# Side-chain replacements in a minibinder against a Chloroflexota protein

The target is a trypsin-like peptidase domain-containing protein from Chloroflexota.

Target sequence: MLPALHAAQVDIRVHVSAMLNVTPFVARQKVGGLVLSKVGTGVGSDEPSLIVTSEHVVWRVPLFLALPGLGRLGEVGEIDVDAQTGEVLADRATLEQIVENAKRLAPNSAL

Starting binder sequence: SDKKYEKLAKELDKKVIKVKDDVVDGKITLKQAIQKVLDLIKDFYDKLKKEKPGFKPEQAPADLYLKNFMENFKDYAKNEGLIDYNQ

A model of the two together, with the target as the first chain:
């Protein structure tokens, strides 16, 4: 129940209850195998964040490019894993965008 | 120019993919694959240094590229049912 407002302030309270059947470790593993097979050899991941919306509960796995002798070059995108089902939520368009982002960071890369 | 880096990097990528395929095909073990990739990366650095004298790789902790590849390759093998992590 939202309280009545005065002009400068709003107080919104939301209750979300969801079953987390997938750990961030497992989500990261699923994504690591996928990016090797579908994106390239130079894409690593960072610690996932739990993203909770009215429609979804996902582990958001951030991705970065690192190349031999150049180190970490920057962010290339993210892949979400459904925290309840373990489904990796990456369609072709998502994977293609990550590849394109990697190409922009390292235009002379083998990726 | 960066064209030499690009050529060497593409050759490395092809060879690393071949190593992955050899594990999938049962031609080599995961341990053998890791060693082959280490050797390929060393060869890449040696070639790059010859082509660009004075080249010094960016100092990244523990060669981040290799770390990422080894983690992702192990994960790929697990995802494909090729290894058991119980060992």
């Amino acid at each position: 129940m939202l309280p009545a407002l005065h002009a400068a302030q709003v107080d919104i309270r939301v209750h979300v209850s969801a079953m987390l059947n997938v750990t961030p470790f497992v989500a990261r593993q699923k994504v690591g195998g996928l990016v090797l097979s579908k994106v390239g050899t130079g894409v690593g991941s960072d610690e996932p964040s739990l993203i909770v919306t009215s429609e979804h509960v996902v582990w958001r796995v951030p991705l970065f490019l690192a190349l031999p002798g150049l180190g970490r070059l920057g962010e290339v995108g993210e892949i979400d894993v459904d925290a309840q089902t373990g489904e990796v939520l990456a369609d072709r368009a998502t994977l293609e965008q990550i590849v394109e982002n990697a190409k922009r960071l390292a235009p002379n890369s083998a990726l | 120019s960066d064209k030499k880096y690009e050529k060497l990097a593409k050759e490395l990528d092809k060879k690393v993919i071949k190593v992955k395929d050899d594990v999938v095909d049962g031609k080599i073990t995961l341990k053998q694959a890791i060693q082959k990739v280490l050797d390929l990366i060393k060869d890449f650095y040696d070639k790059l240094k010859k082509e660009k004298p004075g080249f010094k790789p960016e100092q990244a902790p523990a060669d981040l590229y290799l770390k990422n590849f080894m983690e992702n390759f192990k994960d790929y093998a697990k995802n494909e049912g090729l290894i058991d992590y119980n060992q």

All structures and binding outcomes here are computed predictions, with no measurements behind them.

Mutant 1. The starting binder receives Glu6Ala and Tyr85Trp. Glu6, in helix 1, rests against target Asn108, while loop residue Tyr85 makes no lasting contact. Benchmarked against the start, the mutant ranks higher for predicted binding and becomes the running best. Ala6 keeps the Asn108 contact and adds target Ala110, and Trp85 stays unengaged. A small side chain may fit better beside the target's tail, though neither replacement is tested alone.

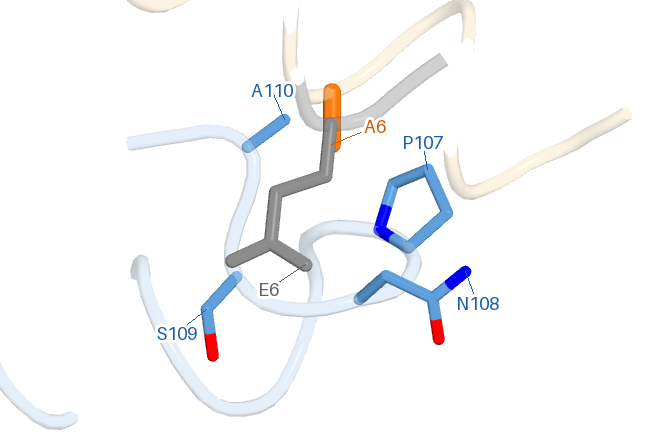
Glu6Ala beside target Asn108 and Ala110, with the old side chain gray, the new one orange and target residues blue. In every panel, a dashed line is a polar contact in that particular model; the text follows the consensus of the predictions, so the two can differ.

Mutant 2. Asp2Leu and Lys10Leu change helix 1 residues that touch target Pro107 and Ala110, respectively. When binding is modelled, the result is a loss relative to the running best. The leucines keep those partners, but binder Ala6 loses target Ala110. These probably exposed positions may suit charged side chains better than greasy ones.

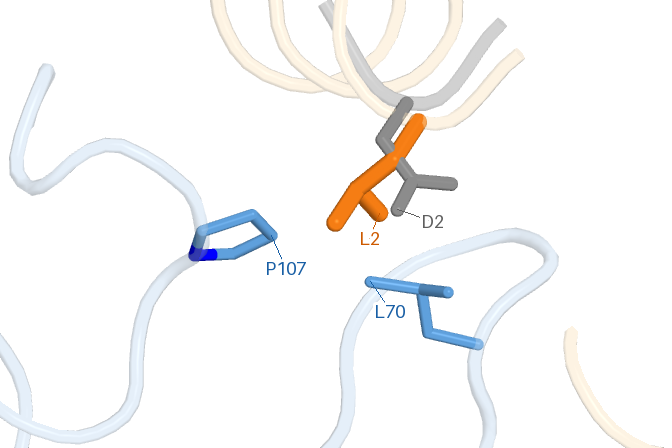
Asp2Leu near target Leu70 and Pro107, with the old binder laid onto the new pose.

Mutant 3. Lys10Ile is paired with Tyr65Phe. Lys10 touches target Ala110, while Tyr65, in helix 3, hydrogen-bonds to target Thr41 and lies against Gly42, Ala66, Leu67 and Pro68. As a result of the replacements, predicted affinity is lost. Both new residues keep the same neighbours, but Phe65 lacks the hydroxyl for the hydrogen bond. That is a plausible cause, although removing Lys10 may also contribute.

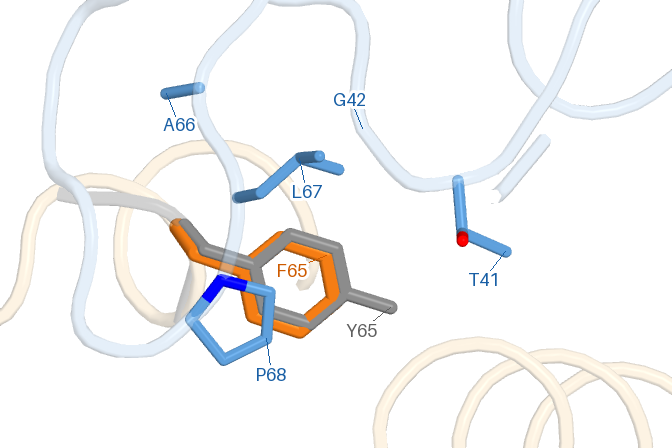
Tyr65Phe among target Thr41, Gly42, Ala66, Leu67 and Pro68.

Mutant 4. Phe73Ser and Asp75Arg alter helix 3, where Phe73 meets target Leu36 and Asp75 meets target Gln29. Set against the running best, the mutant ranks about equally for predicted binding and is not kept. Ser73 only grazes Leu36, and Arg75 contacts target Arg28, Gln29 and Gly32. Added contacts may offset both the thinner packing around Leu36 and repulsion between the arginines.

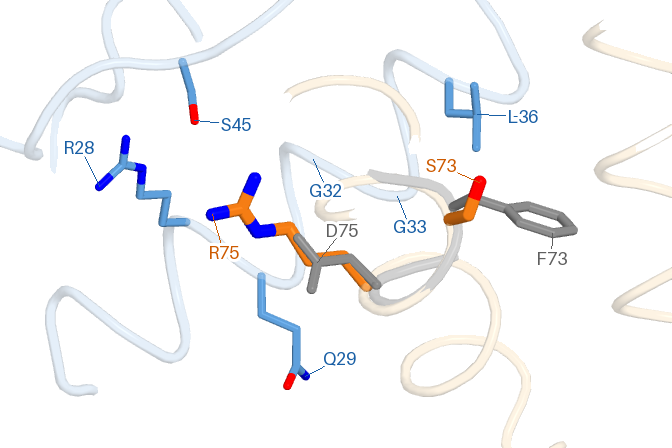
Asp75Arg and Phe73Ser with target Arg28, Gln29, Gly32 and Leu36.

Mutant 5. Asp75Asn and Lys78Tyr both lie near target Gln29, which Asp75 touches and Lys78 just brushes. The binding prediction shows rough parity with the running best, which stays unchanged. Asn75 retains the contact, and Tyr78 finds no steady partner. The negative charge at binder position 75 therefore seems dispensable.

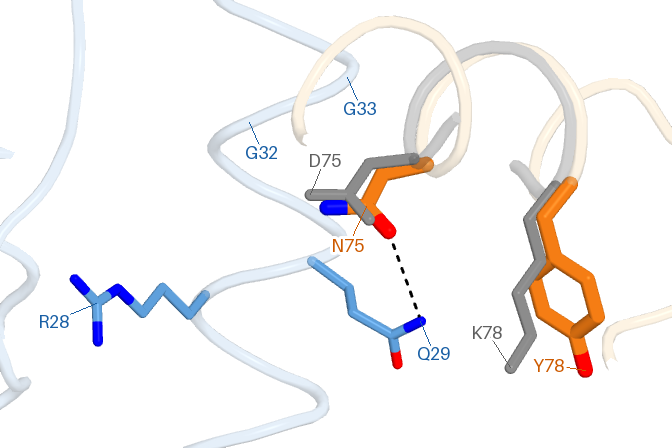
Asp75Asn and Lys78Tyr near target Arg28 and Gln29.

Mutant 6. Phe55Gln changes a loop residue that skims target Gly69, and Asp63Ser a helix 3 residue that skims target Pro68 and Gly69. Predicted affinity is essentially neither gained nor lost, so the running best stands. Neither new side chain engages the target, and binder Tyr45 loses its contact with Pro68. The original side chains probably contribute little in this design.

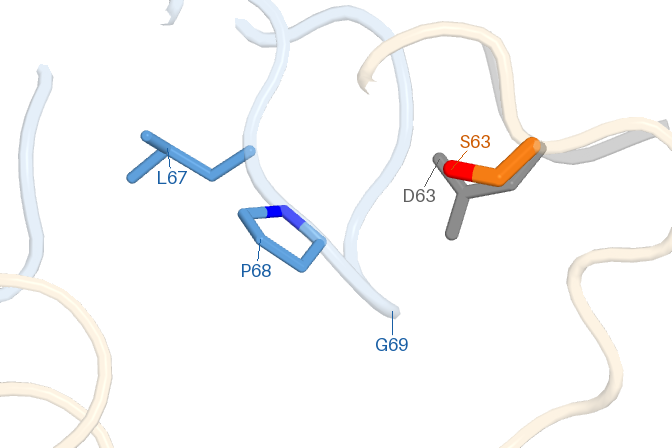
Asp63Ser beside target Leu67, Pro68 and Gly69.

Mutant 7. Tyr5Ile comes with Tyr76His. Tyr5 hydrogen-bonds to the backbone of target Pro68 and touches Leu67, Leu70, Pro107 and Ala110; Tyr76 covers target Gly33, Leu36 and Ser37. Compared with the running best, the mutant ranks about level for predicted binding and is set aside. Ile5 hardly reaches the target, while His76 keeps Gly33 and Leu36. New contacts elsewhere, including a hydrogen bond from binder Asp13 to the backbone of target Thr41, may compensate.

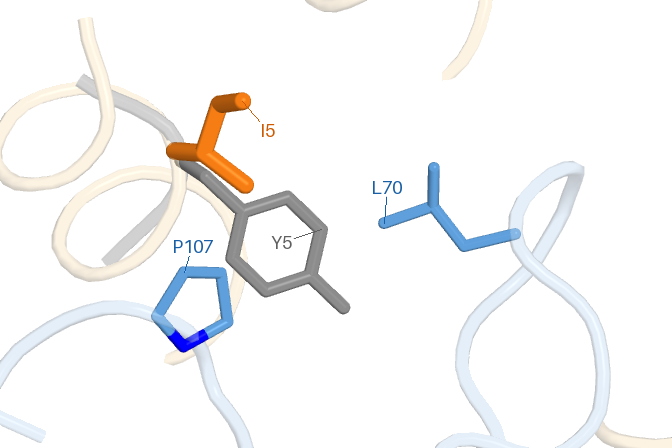
Tyr5Ile near target Leu70 and Pro107, with the old binder superposed on the new pose.

Mutant 8. Asp63His and Asn68Leu fall in helix 3. Asp63 lightly touches target Pro68 and Gly69, and Asn68 sits against the target's strand residues Gly44 and Phe64. Modelled binding shows a large loss relative to the running best. No reliable bound arrangement emerges, so new contacts cannot be read. Since position 63 accepts serine, suspicion falls on losing the small, polar Asn68, although histidine could also interfere.

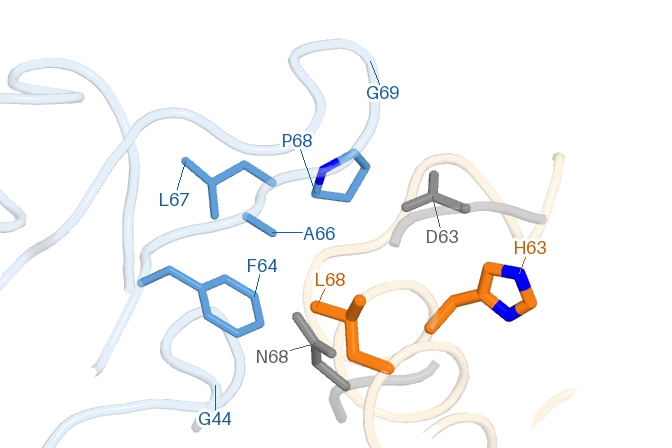
Asn68Leu and Asp63His with target Gly44, Phe64, Pro68 and Gly69.

Mutant 9. Leu64Tyr is combined with Asn79Asp. Binder Leu64 nestles against target Phe64, Ala66 and Arg72, whereas Asn79 only brushes target Gln29, Lys30 and Gly33. With these replacements, much of the predicted affinity is lost, and the binder's placement becomes uncertain. Tyrosine may be too bulky for the leucine's site, but the added charge at position 79 cannot be excluded.

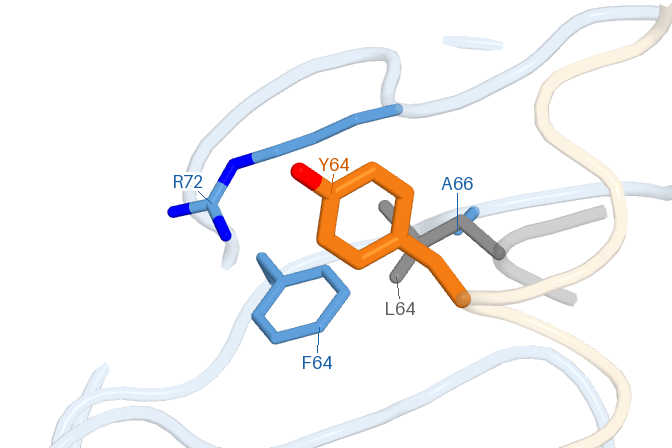
Leu64Tyr against target Phe64, Ala66 and Arg72.

Mutant 10. Asp13Tyr changes a helix 1 residue hydrogen-bonded to target Thr41, and Asn68Phe changes the residue facing target Gly44 and Phe64. Benchmarked against the running best, the mutant ranks far lower for predicted binding. The modelling yields no dependable complex. Glycine lets a partner approach closely, so a ring facing Gly44 may lack room; removing Asp13 could add to the cost.

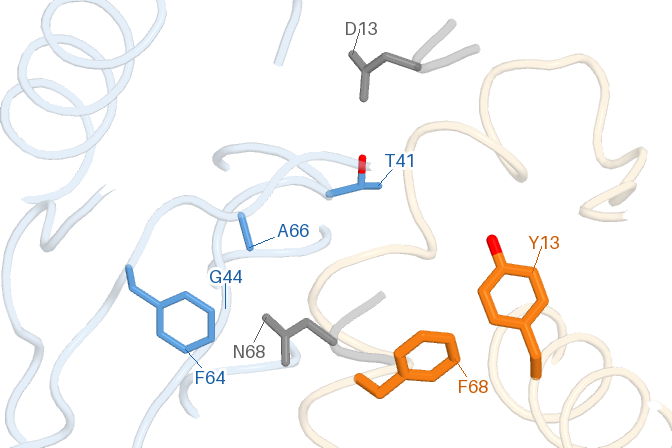
Asn68Phe and Asp13Tyr with target Thr41, Gly44 and Phe64.

Mutant 11. Tyr65Ile and Asn72Leu both lie in helix 3. Tyr65 hydrogen-bonds to target Thr41, while Asn72 bonds to the backbone of target Val43 and touches Gly32 and Leu36. The computed result for binding is a steep loss against the running best, with no settled placement. Neither new side chain can hydrogen-bond, which may leave polar target groups without partners.

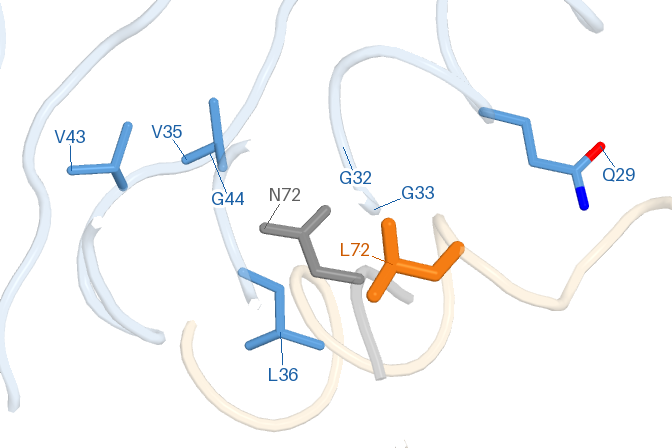
Asn72Leu among target Gly32, Leu36 and Val43.

Mutant 12. Ala9Arg accompanies Tyr76Leu. Ala9 just reaches target Ala110, and Tyr76 lies along the target helix at Gly33, Leu36 and Ser37. As a result of the pair, predicted affinity drops sharply, and no trustworthy contacts can be assigned. Arginine may crowd helix 1 against the target, or position 76 may need a flat ring, which tyrosine and histidine both supply.

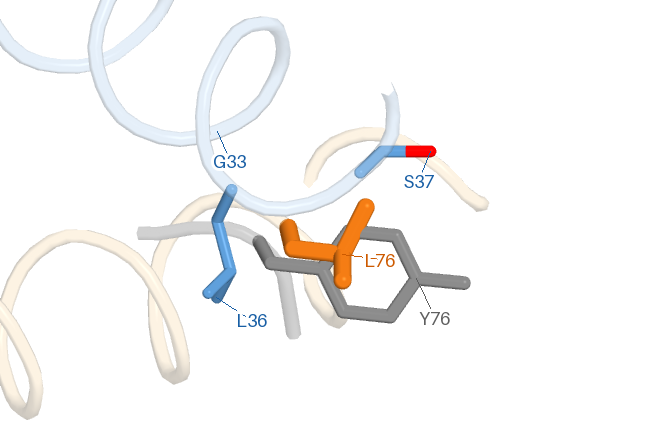
Tyr76Leu beside target Gly33, Leu36 and Ser37.

Mutant 13. Tyr5Asn and Tyr65Met replace the tyrosines that hydrogen-bond to target Pro68 and Thr41, respectively. Next to the running best, the mutant ranks far lower for predicted binding. Its bound position is unresolved. Because position 5 tolerates isoleucine, the likelier cause is flexible methionine replacing the ring and hydroxyl of Tyr65.

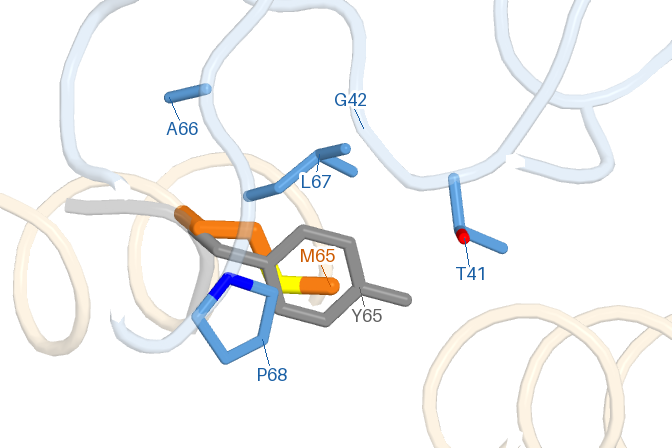
Tyr65Met with target Thr41, Gly42 and Pro68.

Mutant 14. Tyr45Trp enlarges a helix 2 residue resting on target Pro68, and Asn68Tyr enlarges the neighbour of target Gly44 and Phe64. When binding is computed, the result is a heavy loss relative to the running best, without a convincing complex. Leucine, phenylalanine and tyrosine at binder position 68 all accompany large losses, suggesting a tight site suited to asparagine, though each comes with another replacement.

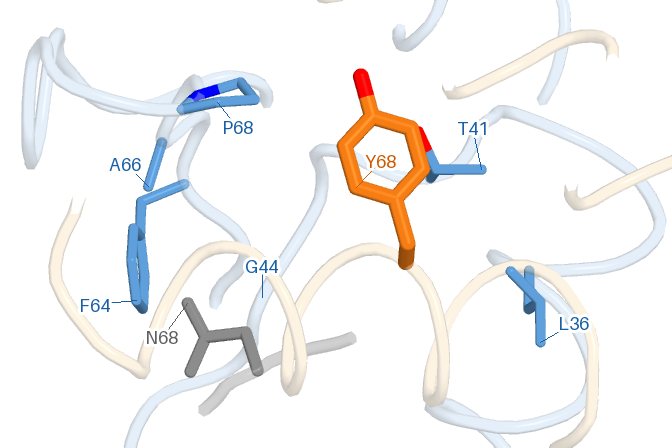
Asn68Tyr near target Gly44 and Phe64, with the mutant laid onto the earlier design's pose.

Mutant 15. Val16Thr and Tyr65Ile change residues that converge on target Thr41 from helices 1 and 3. Predicted affinity falls greatly as a result, and the binder cannot be placed reliably. Tyr65Ile is shared with mutant 11, so the tyrosine again looks important, although a more polar position 16 may matter too.

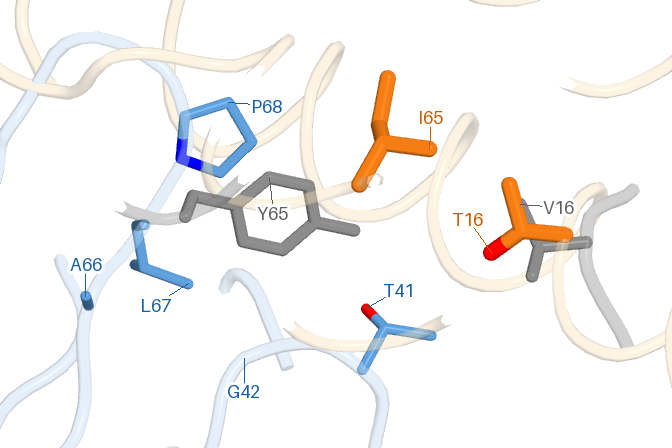
Tyr65Ile and Val16Thr near target Thr41 and Pro68, with the mutant superposed on the earlier design's pose.

Mutant 16. Pro61Asp and Phe73Leu both alter helix 3. Pro61 has no regular target partner, and Phe73 leans on target Leu36. Benchmarked against the running best, the mutant ranks far higher for predicted binding and takes its place. Asp61 meets target Gly69 and Gly71, Leu73 keeps Leu36, and binder Asp13 gains a hydrogen bond to the backbone of target Thr41. Some packing disappears, including that of binder Leu64 on target Arg72. Replacing rigid proline may let the helix settle against the target's glycine-rich turn, but the smaller Leu73 could share the credit.

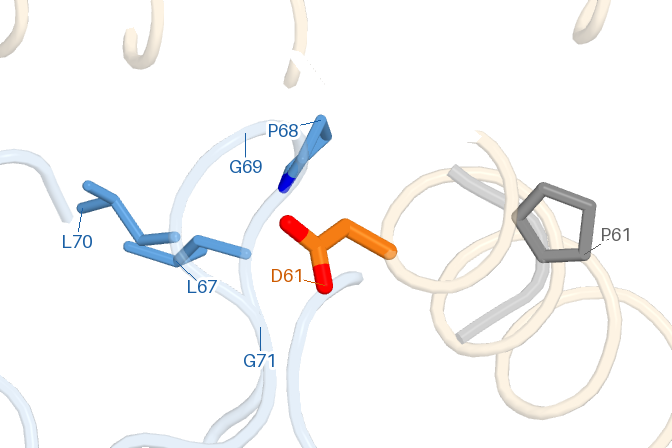
Pro61Asp beside target Pro68, Gly69 and Gly71, with the old binder laid onto the new pose.

Mutant 17. Lys52Ile changes a loop residue with no persistent target contact, and Lys78Tyr one in helix 3 that grazes target Gln29. Modelled binding shows a gain over the running best, and both replacements are kept. Tyr78 now rests on Gln29 and binder Phe55 reaches target Leu70, while Ile52 stays unengaged. Binder Asp13 and Asn79 lose hydrogen bonds to the backbones of target Thr41 and Lys30. The ring may offer Gln29 a broader surface, but it makes no such contact in mutant 5, so the contacts explain the gain only partly.

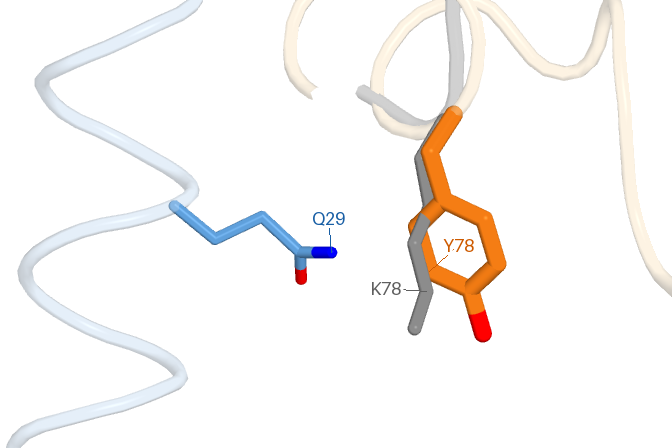
Lys78Tyr beside target Gln29.

The best design overall is mutant 17, which carries Glu6Ala, Lys52Ile, Pro61Asp, Phe73Leu, Lys78Tyr and Tyr85Trp. It ranks far above the start for predicted binding, and its interface is modelled with confidence.

Final binder sequence: SDKKYAKLAKELDKKVIKVKDDVVDGKITLKQAIQKVLDLIKDFYDKLKKEIPGFKPEQADADLYLKNFMENLKDYAYNEGLIDWNQ

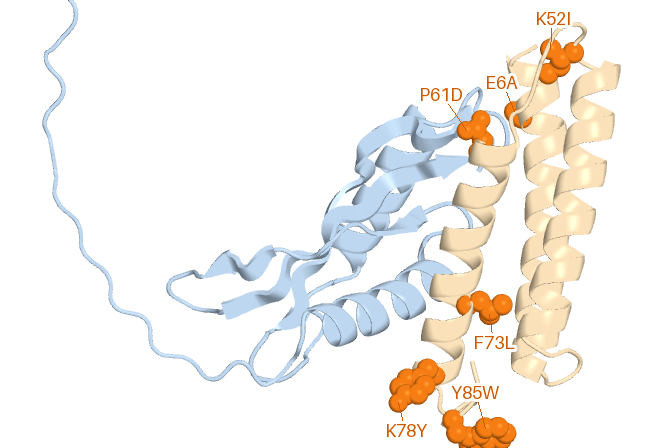
The whole final complex, with the target pale blue, the binder pale orange and side chains that differ from the start as orange spheres.

For this target, the predictions favor a binder whose helix 3 combines close fit with hydrogen bonding. That means a leucine at 64 against target Phe64 and Ala66, a tyrosine at 65 bonding to target Thr41, and compact asparagines at 68 and 72 beside target Gly44 and Val43. Binder Asp13 and Val16 support the Thr41 contact, and Tyr45 lies against the target's Pro68 loop. A ring at 76 appears to suit the target helix.

The higher-ranked designs add alanine at 6, aspartate at 61, leucine at 73 and, depending on context, tyrosine at 78, while binder positions 55 and 75 appear more forgiving. Because replacements always come in pairs, each preference remains an inference. The predictions favor avoiding aromatic bulk at 64, larger or greasier residues at 68, removal of the hydrogen-bonding groups at 65 and 72, and hydrophobic replacements for Lys10.